A helical minibinder against a nuclear transport factor 2 family protein

The starting design was a 63-residue minibinder that laid two helices and their connecting loop across the β-strands of its target, a nuclear transport factor 2 family protein from Streptomyces inhibens. All structures and binding outcomes described here were predicted by modelling the interface, and none was measured.

Target sequence: MAVDIDQFVDRYIAVWNEPDPVARRRRIAEVWAADAVELTPEARYQGLEALEERVTSAHNQLVRDGGHLFRSAGDATAHHGAVSFTTHMIPAAGGAIAWTGRTFATLDEDRRIRYEYQFTVDLTKAPA

Starting binder sequence: SAELRARIARVERAIEMAEAMEEAVRNNPEMSEEDKESMIGLIRDYIRQLRELKRALEEMLAQ

In silico complex, binder last:
Amino acid sequence: MAVDIDQFVDRYIAVWNEPDPVARRRRIAEVWAADAVELTPEARYQGLEALEERVTSAHNQLVRDGGHLFRSAGDATAHHGAVSFTTHMIPAAGGAIAWTGRTFATLDEDRRIRYEYQFTVDLTKAPA
Amino acid sequence: SAELRARIARVERAIEMAEAMEEAVRNNPEMSEEDKESMIGLIRDYIRQLRELKRALEEMLAQ
């Protein structure tokens, strides 16, 4: 049983929120295997260099310049060597969820991501 | 209500996207069969969860 699944998700999400480029690179290597692949409907990213470029671009656009933060929805599940979880993007100043994504990932022996699929899910509910 | 109908439509789209993801995983030549099985299991569990949500929303709409 993955006792620390919530901690894994927190480490994953912390990568996207990390403002220091040196720390961000270190966090990426702690979360993804060196030859990890992330697949989205739009693109395929293989290896830590490609992932760093992807994460940095998203961080700069959405967090640094866009005033958002990524947060766990608290719904992580695990099945043997795979995990799945929901991430929300919210305004740092508060307000309605601006984006929701669902991630499915397999982990290697060191509990780093080997394969990751992620897609946007438009399930967010506006506040009453 | 229009709000409930909109939420149902969004859940239906999420189900369609998850089903497409399952197919993409099945067809991924770079993944081992063990990794595919583990990930597809989670995708199917997620789809089941979405279908339960859809059913609950439809029930609310019928009231």
């Amino acid at each position: 049983m993955a006792v620390d699944i919530d901690q894994f998700v927190d480490r994953y999400i912390a990568v996207w929120n990390e403002p220091d480029p040196v720390a961000r690179r270190r966090r990426i290597a702690e979360v993804w295997a060196a030859d990890a692949v992330e697949l989205t409907p739009e693109a395929r990213y293989q290896g830590l260099e490609a992932l760093e470029e992807r994460v940095t671009s998203a961080h700069n656009q959405l967090v640094r310049d866009g005033g958002h933060l990524f947060r766990s929805a608290g719904d992580a599940t695990a099945h043997h060597g795979a995990v799945s979880f929901t991430t929300h993007m919210i305004p740092a100043a508060g307000g309605a969820i601006a984006w929701t994504g669902r991630t499915f990932a397999t982990l290697d022996e060191d509990r780093r991501i080997r394969y990751e699929y992620q897609f946007t899910v438009d399930l967010t509910k506006a506040p009453a | 209500s229009a709000e409930l109908r909109a939420r149902i439509a969004r859940v239906e789209r999420a189900i369609e996207m998850a089903e497409a993801m399952e197919e993409a995983v099945r067809n991924n030549p770079e993944m081992s069969e063990e990794d595919k099985e583990s990930m597809i299991g989670l995708i199917r569990d997620y789809i089941r969860q979405l279908r339960e949500l859809k059913r609950a929303l439809e029930e609310m709409l019928a009231q």

The binder's first helix ran along target Tyr117, Phe119, Asp122 and Leu123, and its loop met Arg44 and Tyr115. Its second helix covered target Phe104, with binder Leu42 in a pocket formed by target Thr77, Ala78, His79, Ala82, Val83, Ser84 and Phe104. Each candidate was made from, and compared with, the best design so far, called the parent sequence. Substitutions always refer to the binder.

The first candidate, p.Arg10Asp/p.Val25Phe/p.Ile43Val, changed residues that touched target Asp122, Tyr117 and Phe104, respectively. In the model, the change seemed to hurt greatly. Asp10 only grazed target Asp122 and Thr124, Phe25 reached Phe104 as well as Tyr117, and Val43 stayed on Phe104. Repulsion between the aspartates may have contributed.

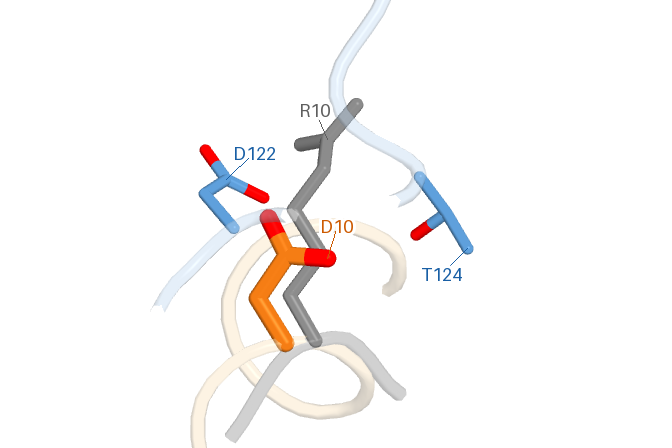
The p.Arg10Asp substitution near target Asp122 and Thr124, with the old side chain gray, the new one orange and target residues blue. Here and below, any dashes link polar atoms that lie close in one sampled model; the description keeps to bonds found in a majority of the models.

In p.Arg10Ala/p.Glu30Asn/p.Leu42Ile, the arginine had rested on target Asp122, the glutamate had formed a salt bridge with Arg44 and a backbone hydrogen bond with Tyr115, and the leucine had filled the pocket. Here the substitutions sharply lowered predicted binding. Ala10 had no lasting contact, Asn30 bonded instead to the backbone of target Pro41, and Ile42 met only Phe104 and Thr106. Any of these losses could have mattered.

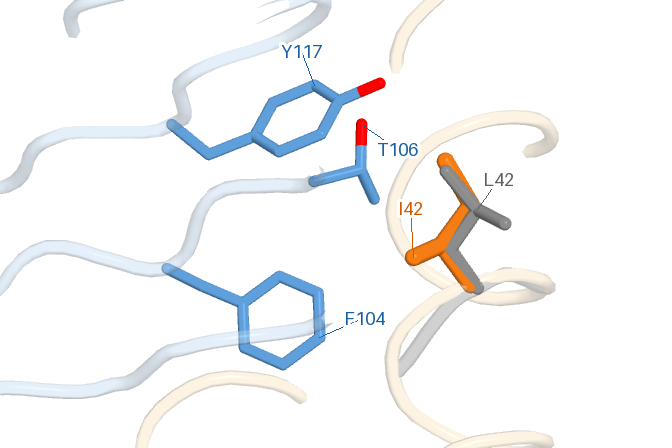
The p.Leu42Ile substitution with target Phe104, Thr106 and Tyr117, the old binder overlaid on the new pose.

The p.Ala14Phe/p.Leu42Asp candidate altered an alanine lying against target Leu123 and the pocket leucine. Compared with the parent sequence, its predicted binding was judged far worse. The binder could not be placed reliably, so its contacts were unknown. Burying a carboxylate would probably be costly, although the bulky phenylalanine might also have interfered.

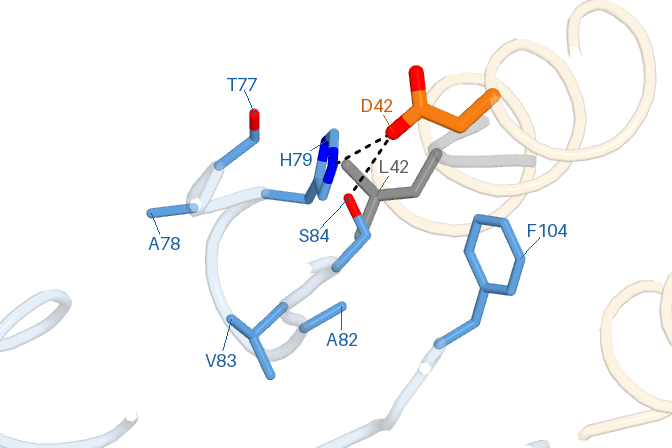
The p.Leu42Asp substitution with target Thr77 to His79, Ala82 to Ser84 and Phe104.

In p.Arg7Ser/p.Met17Leu/p.Asn28Ala, the arginine had lacked a regular partner, the methionine had touched target Phe119, and the asparagine had hydrogen-bonded to Tyr117. The modelled grip was much looser than before. Ser7 stayed free, Leu17 kept target Phe119, and Ala28 settled against Tyr115. The missing hydrogen bond was a plausible, though unisolated, cause.

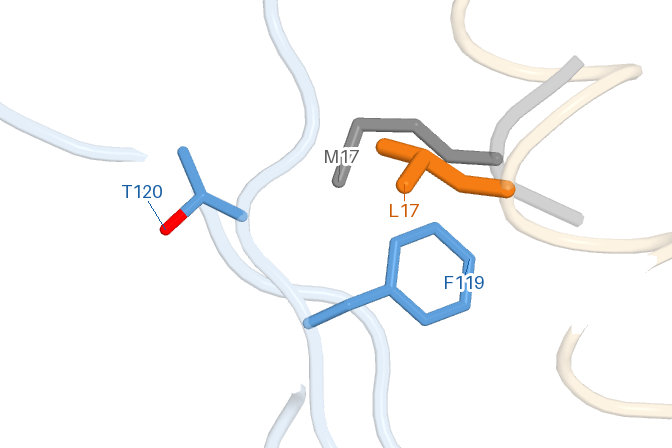
The p.Met17Leu substitution with target Phe119 and Thr120.

The p.Val11Ala/p.Met21Phe candidate replaced a valine on target Leu123 and a methionine on Tyr117 and Phe119. Its predicted affinity came out behind that of the parent sequence. Ala11 lost contact, while Phe21 added target Pro41 and Gln118. The ring either fitted poorly or, perhaps, failed to compensate for the valine.

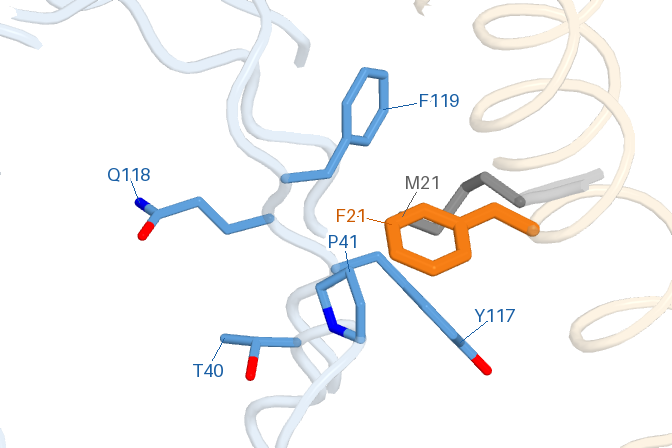
The p.Met21Phe substitution with target Thr40, Pro41 and Tyr117 to Phe119.

Of the residues changed in p.Arg7Met/p.Met17Lys/p.Asp45Glu, only Met17 had steadily touched the target, at Phe119. The change seemed to help predicted binding, and this candidate became the parent sequence. Lys17 still lay along target Phe119 and added a hydrogen bond to the Thr120 backbone, whereas Met7 merely brushed Leu123 and Glu45 stayed clear. Lysine's nonpolar stem and polar tip may suit this strand end, though it was not tested alone.

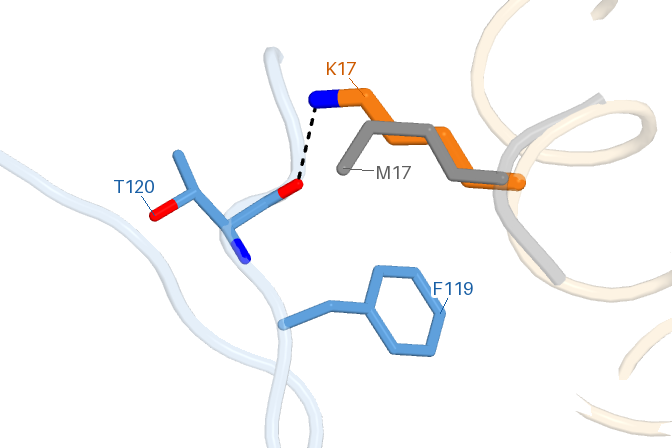
The p.Met17Lys substitution with target Phe119 and Thr120.

Next, p.Val11Ile/p.Lys17Glu/p.Met21Phe changed that lysine, a valine lightly touching target Leu123, and a methionine now spanning Phe104 and Tyr117 to Phe119. Here the substitutions greatly lowered computed binding. Ile11 remained marginal, Glu17 lost the hydrogen bond, and Phe21 met only target Phe104 and Tyr117. Glutamate cannot donate to a backbone carbonyl, which may explain part of the decline.

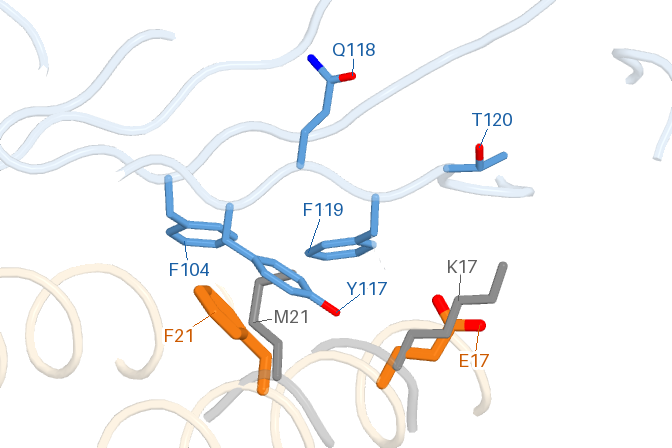
The p.Lys17Glu/p.Met21Phe substitutions with target Phe104 and Tyr117 to Thr120.

The p.Gly41Tyr candidate replaced a second-helix glycine that scarcely reached target His79. Its predicted binding was judged better, and the substitution was carried forward. Tyr41 lay against His79, and binder Glu30 gained a hydrogen bond to target Tyr115. The ring probably covered surface that glycine left open, and may also have steadied the helix.

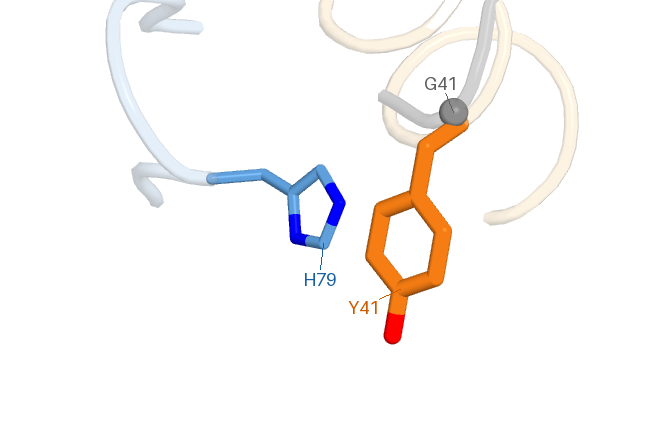
The p.Gly41Tyr substitution with target His79.

In p.Val11Ala/p.Val25Ser/p.Tyr46Val, the valines had touched target Leu123 and Tyr117, and the tyrosine Arg102 and Phe104. The predicted grip was far looser than before. Ala11 only skimmed its partner, Ser25 hydrogen-bonded to target Tyr117, and Val46 kept both neighbours. Among shifts elsewhere, binder Arg10 lost its salt bridge to target Asp122. The smaller side chains probably buried less nonpolar surface.

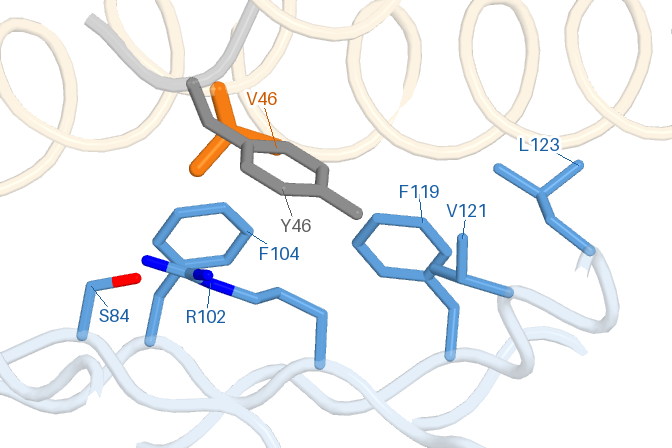
The p.Tyr46Val substitution with target residues including Arg102, Phe104 and Phe119.

The p.Arg10Glu/p.Val11Ala/p.Leu42Ile candidate changed an arginine bonded to target Asp122 and the Lys125 and Ala126 backbone, the valine on Leu123, and the pocket leucine. Its computed affinity came out behind. Glu10 touched target Asp122 and Leu123 without those bonds, Ala11 made faint contact, and Ile42 missed His79. Both charge and shape may have counted against it.

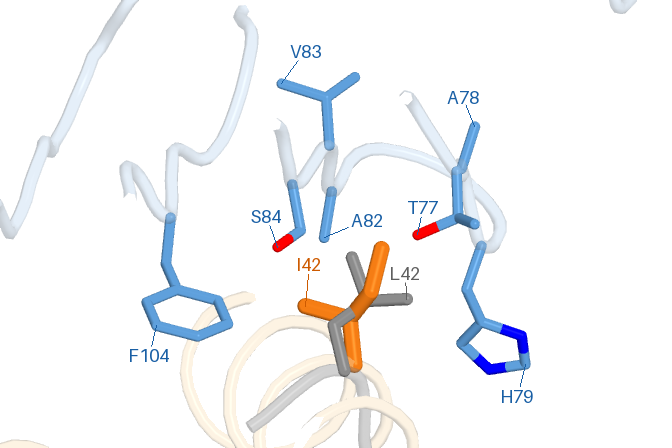
The p.Leu42Ile substitution with target Thr77 to His79, Ala82 to Ser84 and Phe104.

The p.Ala14Val substitution enlarged a first-helix residue in glancing contact with target Phe119, Val121 and Leu123. The change seemed to do almost nothing to predicted binding and was not retained. Val14 sat more fully against Val121 and Leu123, but binder Arg10 lost its salt bridge, possibly cancelling the benefit.

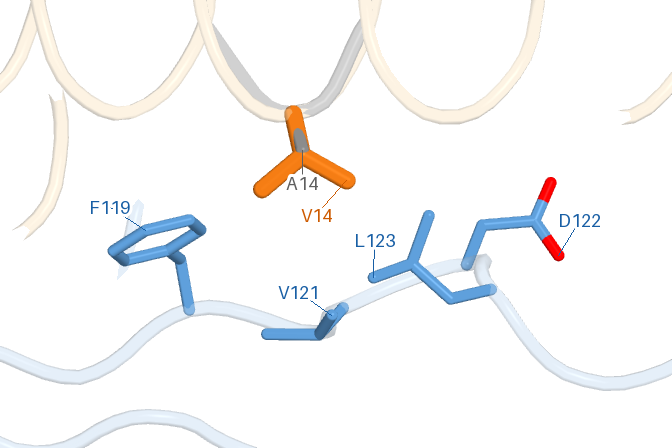
The p.Ala14Val substitution with target Phe119 and Val121 to Leu123.

The p.Ala14Val/p.Met21Thr candidate changed the same alanine together with the methionine on target Phe104 and Tyr117 to Phe119. Here the pair raised predicted binding, and both entered the parent sequence. Val14 again met target Val121 and Leu123, Thr21 kept Tyr117 and Phe119, and binder Tyr46 now reached Phe119. Since Val14 alone had been neutral, threonine made the difference, at least in its company. A compact side chain may have let the helices settle better onto the sheet.

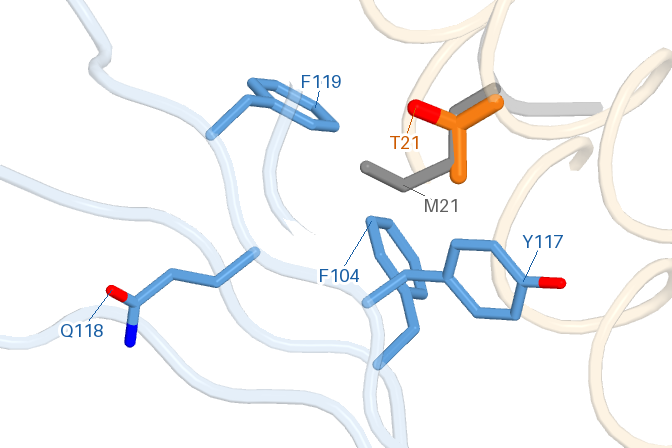
The p.Met21Thr substitution with target Phe104 and Tyr117 to Phe119.

The p.Leu42Phe candidate changed only the leucine in the pocket beside target Phe104. Against the parent sequence, its modelled binding was judged worse. Phe42 touched the same residues, so the contacts did not explain the result. A rigid, flat ring may have matched the pocket less well.

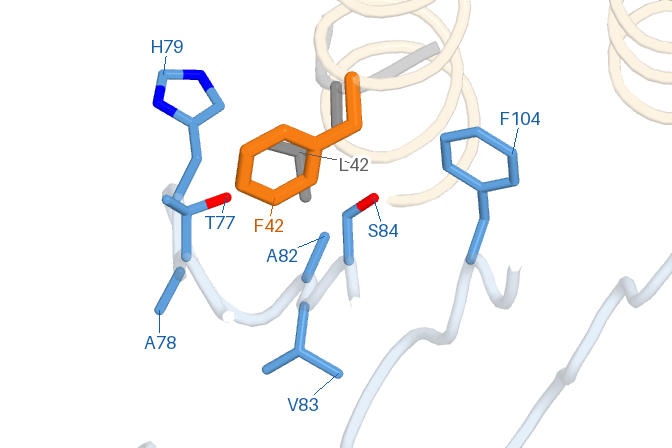
The p.Leu42Phe substitution with target Thr77 to His79, Ala82 to Ser84 and Phe104.

The p.Met39Val substitution shortened a second-helix residue lying across target Phe104, Ala105, Thr106 and Tyr117. The expected grip was neither appreciably tighter nor looser, and the parent sequence stood. Val39 touched target Ala82, Phe104 and Thr106, while binder Met31 picked up Thr106 and Tyr117, apparently compensating.

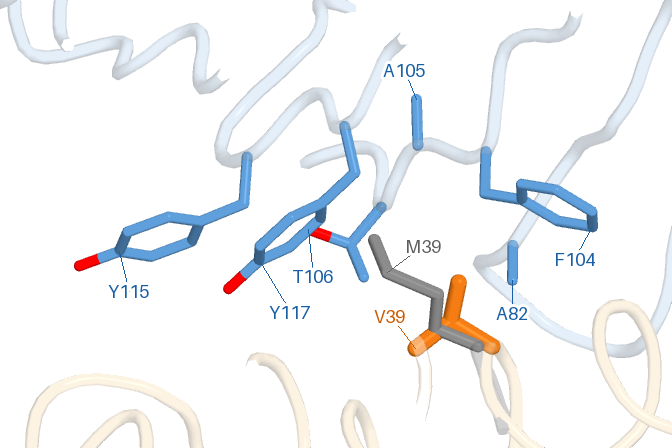
The p.Met39Val substitution with target Ala82, Phe104 to Thr106, Tyr115 and Tyr117.

In p.Ala18Ser/p.Leu42Arg/p.Ile43Leu, the alanine had grazed target Phe119, the leucine had occupied the pocket, and the isoleucine had touched Phe104. Predicted affinity came out far behind. Ser18 and Leu43 preserved the earlier contacts, while Arg42 hydrogen-bonded to target Thr77 but lost Ala82 and Val83. That bond probably could not repay the cost of partly burying a charge.

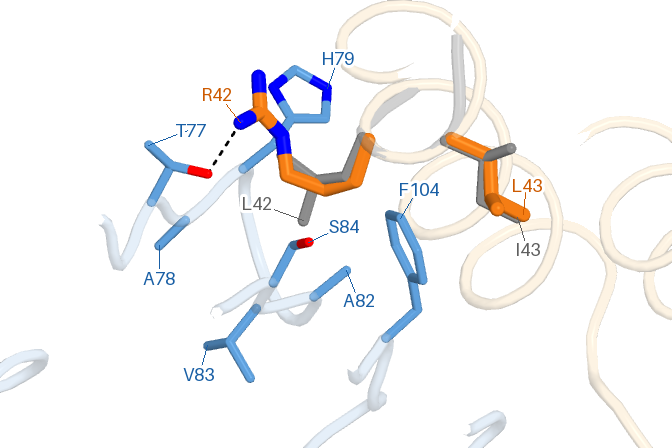
The p.Leu42Arg/p.Ile43Leu substitutions with target Thr77 to His79, Ala82 to Ser84 and Phe104.

The p.Leu42Ile/p.Tyr46Trp candidate changed the pocket leucine and the tyrosine on target Arg102, Phe104 and Phe119. The change seemed to hurt computed binding. Trp46 kept the same partners, but Ile42 lost target His79 and Phe104, and binder Val11 slipped from Leu123. Isoleucine's branching near the backbone may have suited the pocket poorly, though tryptophan could have contributed.

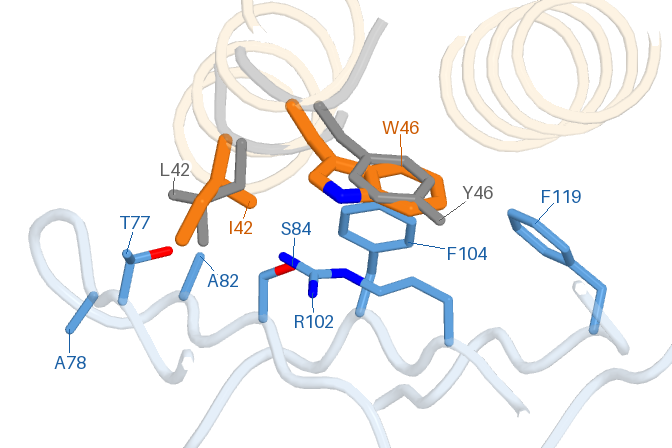
The p.Leu42Ile/p.Tyr46Trp substitutions with target residues including Ala82, Ser84, Arg102, Phe104 and Phe119.

The best design overall carried p.Arg7Met/p.Ala14Val/p.Met17Lys/p.Met21Thr/p.Gly41Tyr/p.Asp45Glu. It was predicted to bind far better than the starting design, with a confidently modelled interface.

Final binder sequence: SAELRAMIARVERVIEKAEATEEAVRNNPEMSEEDKESMIYLIREYIRQLRELKRALEEMLAQ

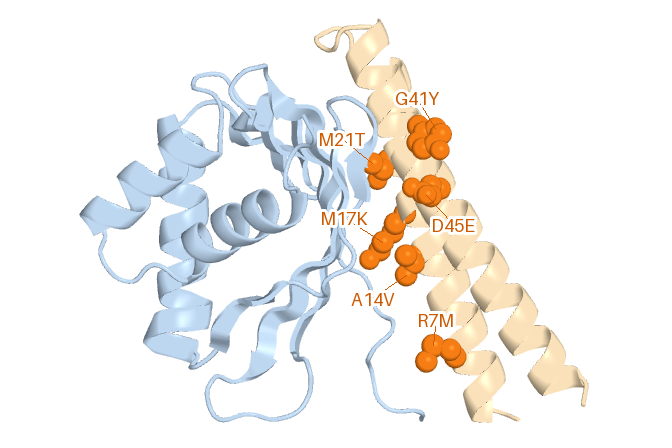
The final complex, with the target pale blue, the binder pale orange and side chains that differ from the start as orange spheres.

The predictions favored well-fitted nonpolar coverage of target Phe104, Tyr117 and Phe119, with polar bonds around the margin. On the binder's second helix, they preferred leucine at position 42: phenylalanine alone fared worse, as did every combination containing isoleucine or a charged residue there. Tyrosine at 41, against target His79, was better than glycine. Binder Ile43 and Tyr46 remained over target Phe104, and position 39 accepted methionine or valine.

On the first helix, the predictions favored compact threonine at 21 alongside valine at 14, lysine at 17 reaching the target's Thr120 backbone, valines at 11 and 25, and arginine at 10 beside target Asp122. In the loop, binder Asn28 and Glu30 supplied bonds to target Tyr117, Arg44 and Tyr115. On the less certain evidence of combined substitutions, the choices to avoid were acidic residues at 10 or 17, phenylalanine at 21, any charge at 42, smaller side chains at 11 or 46, and removal of the loop's polar bonds.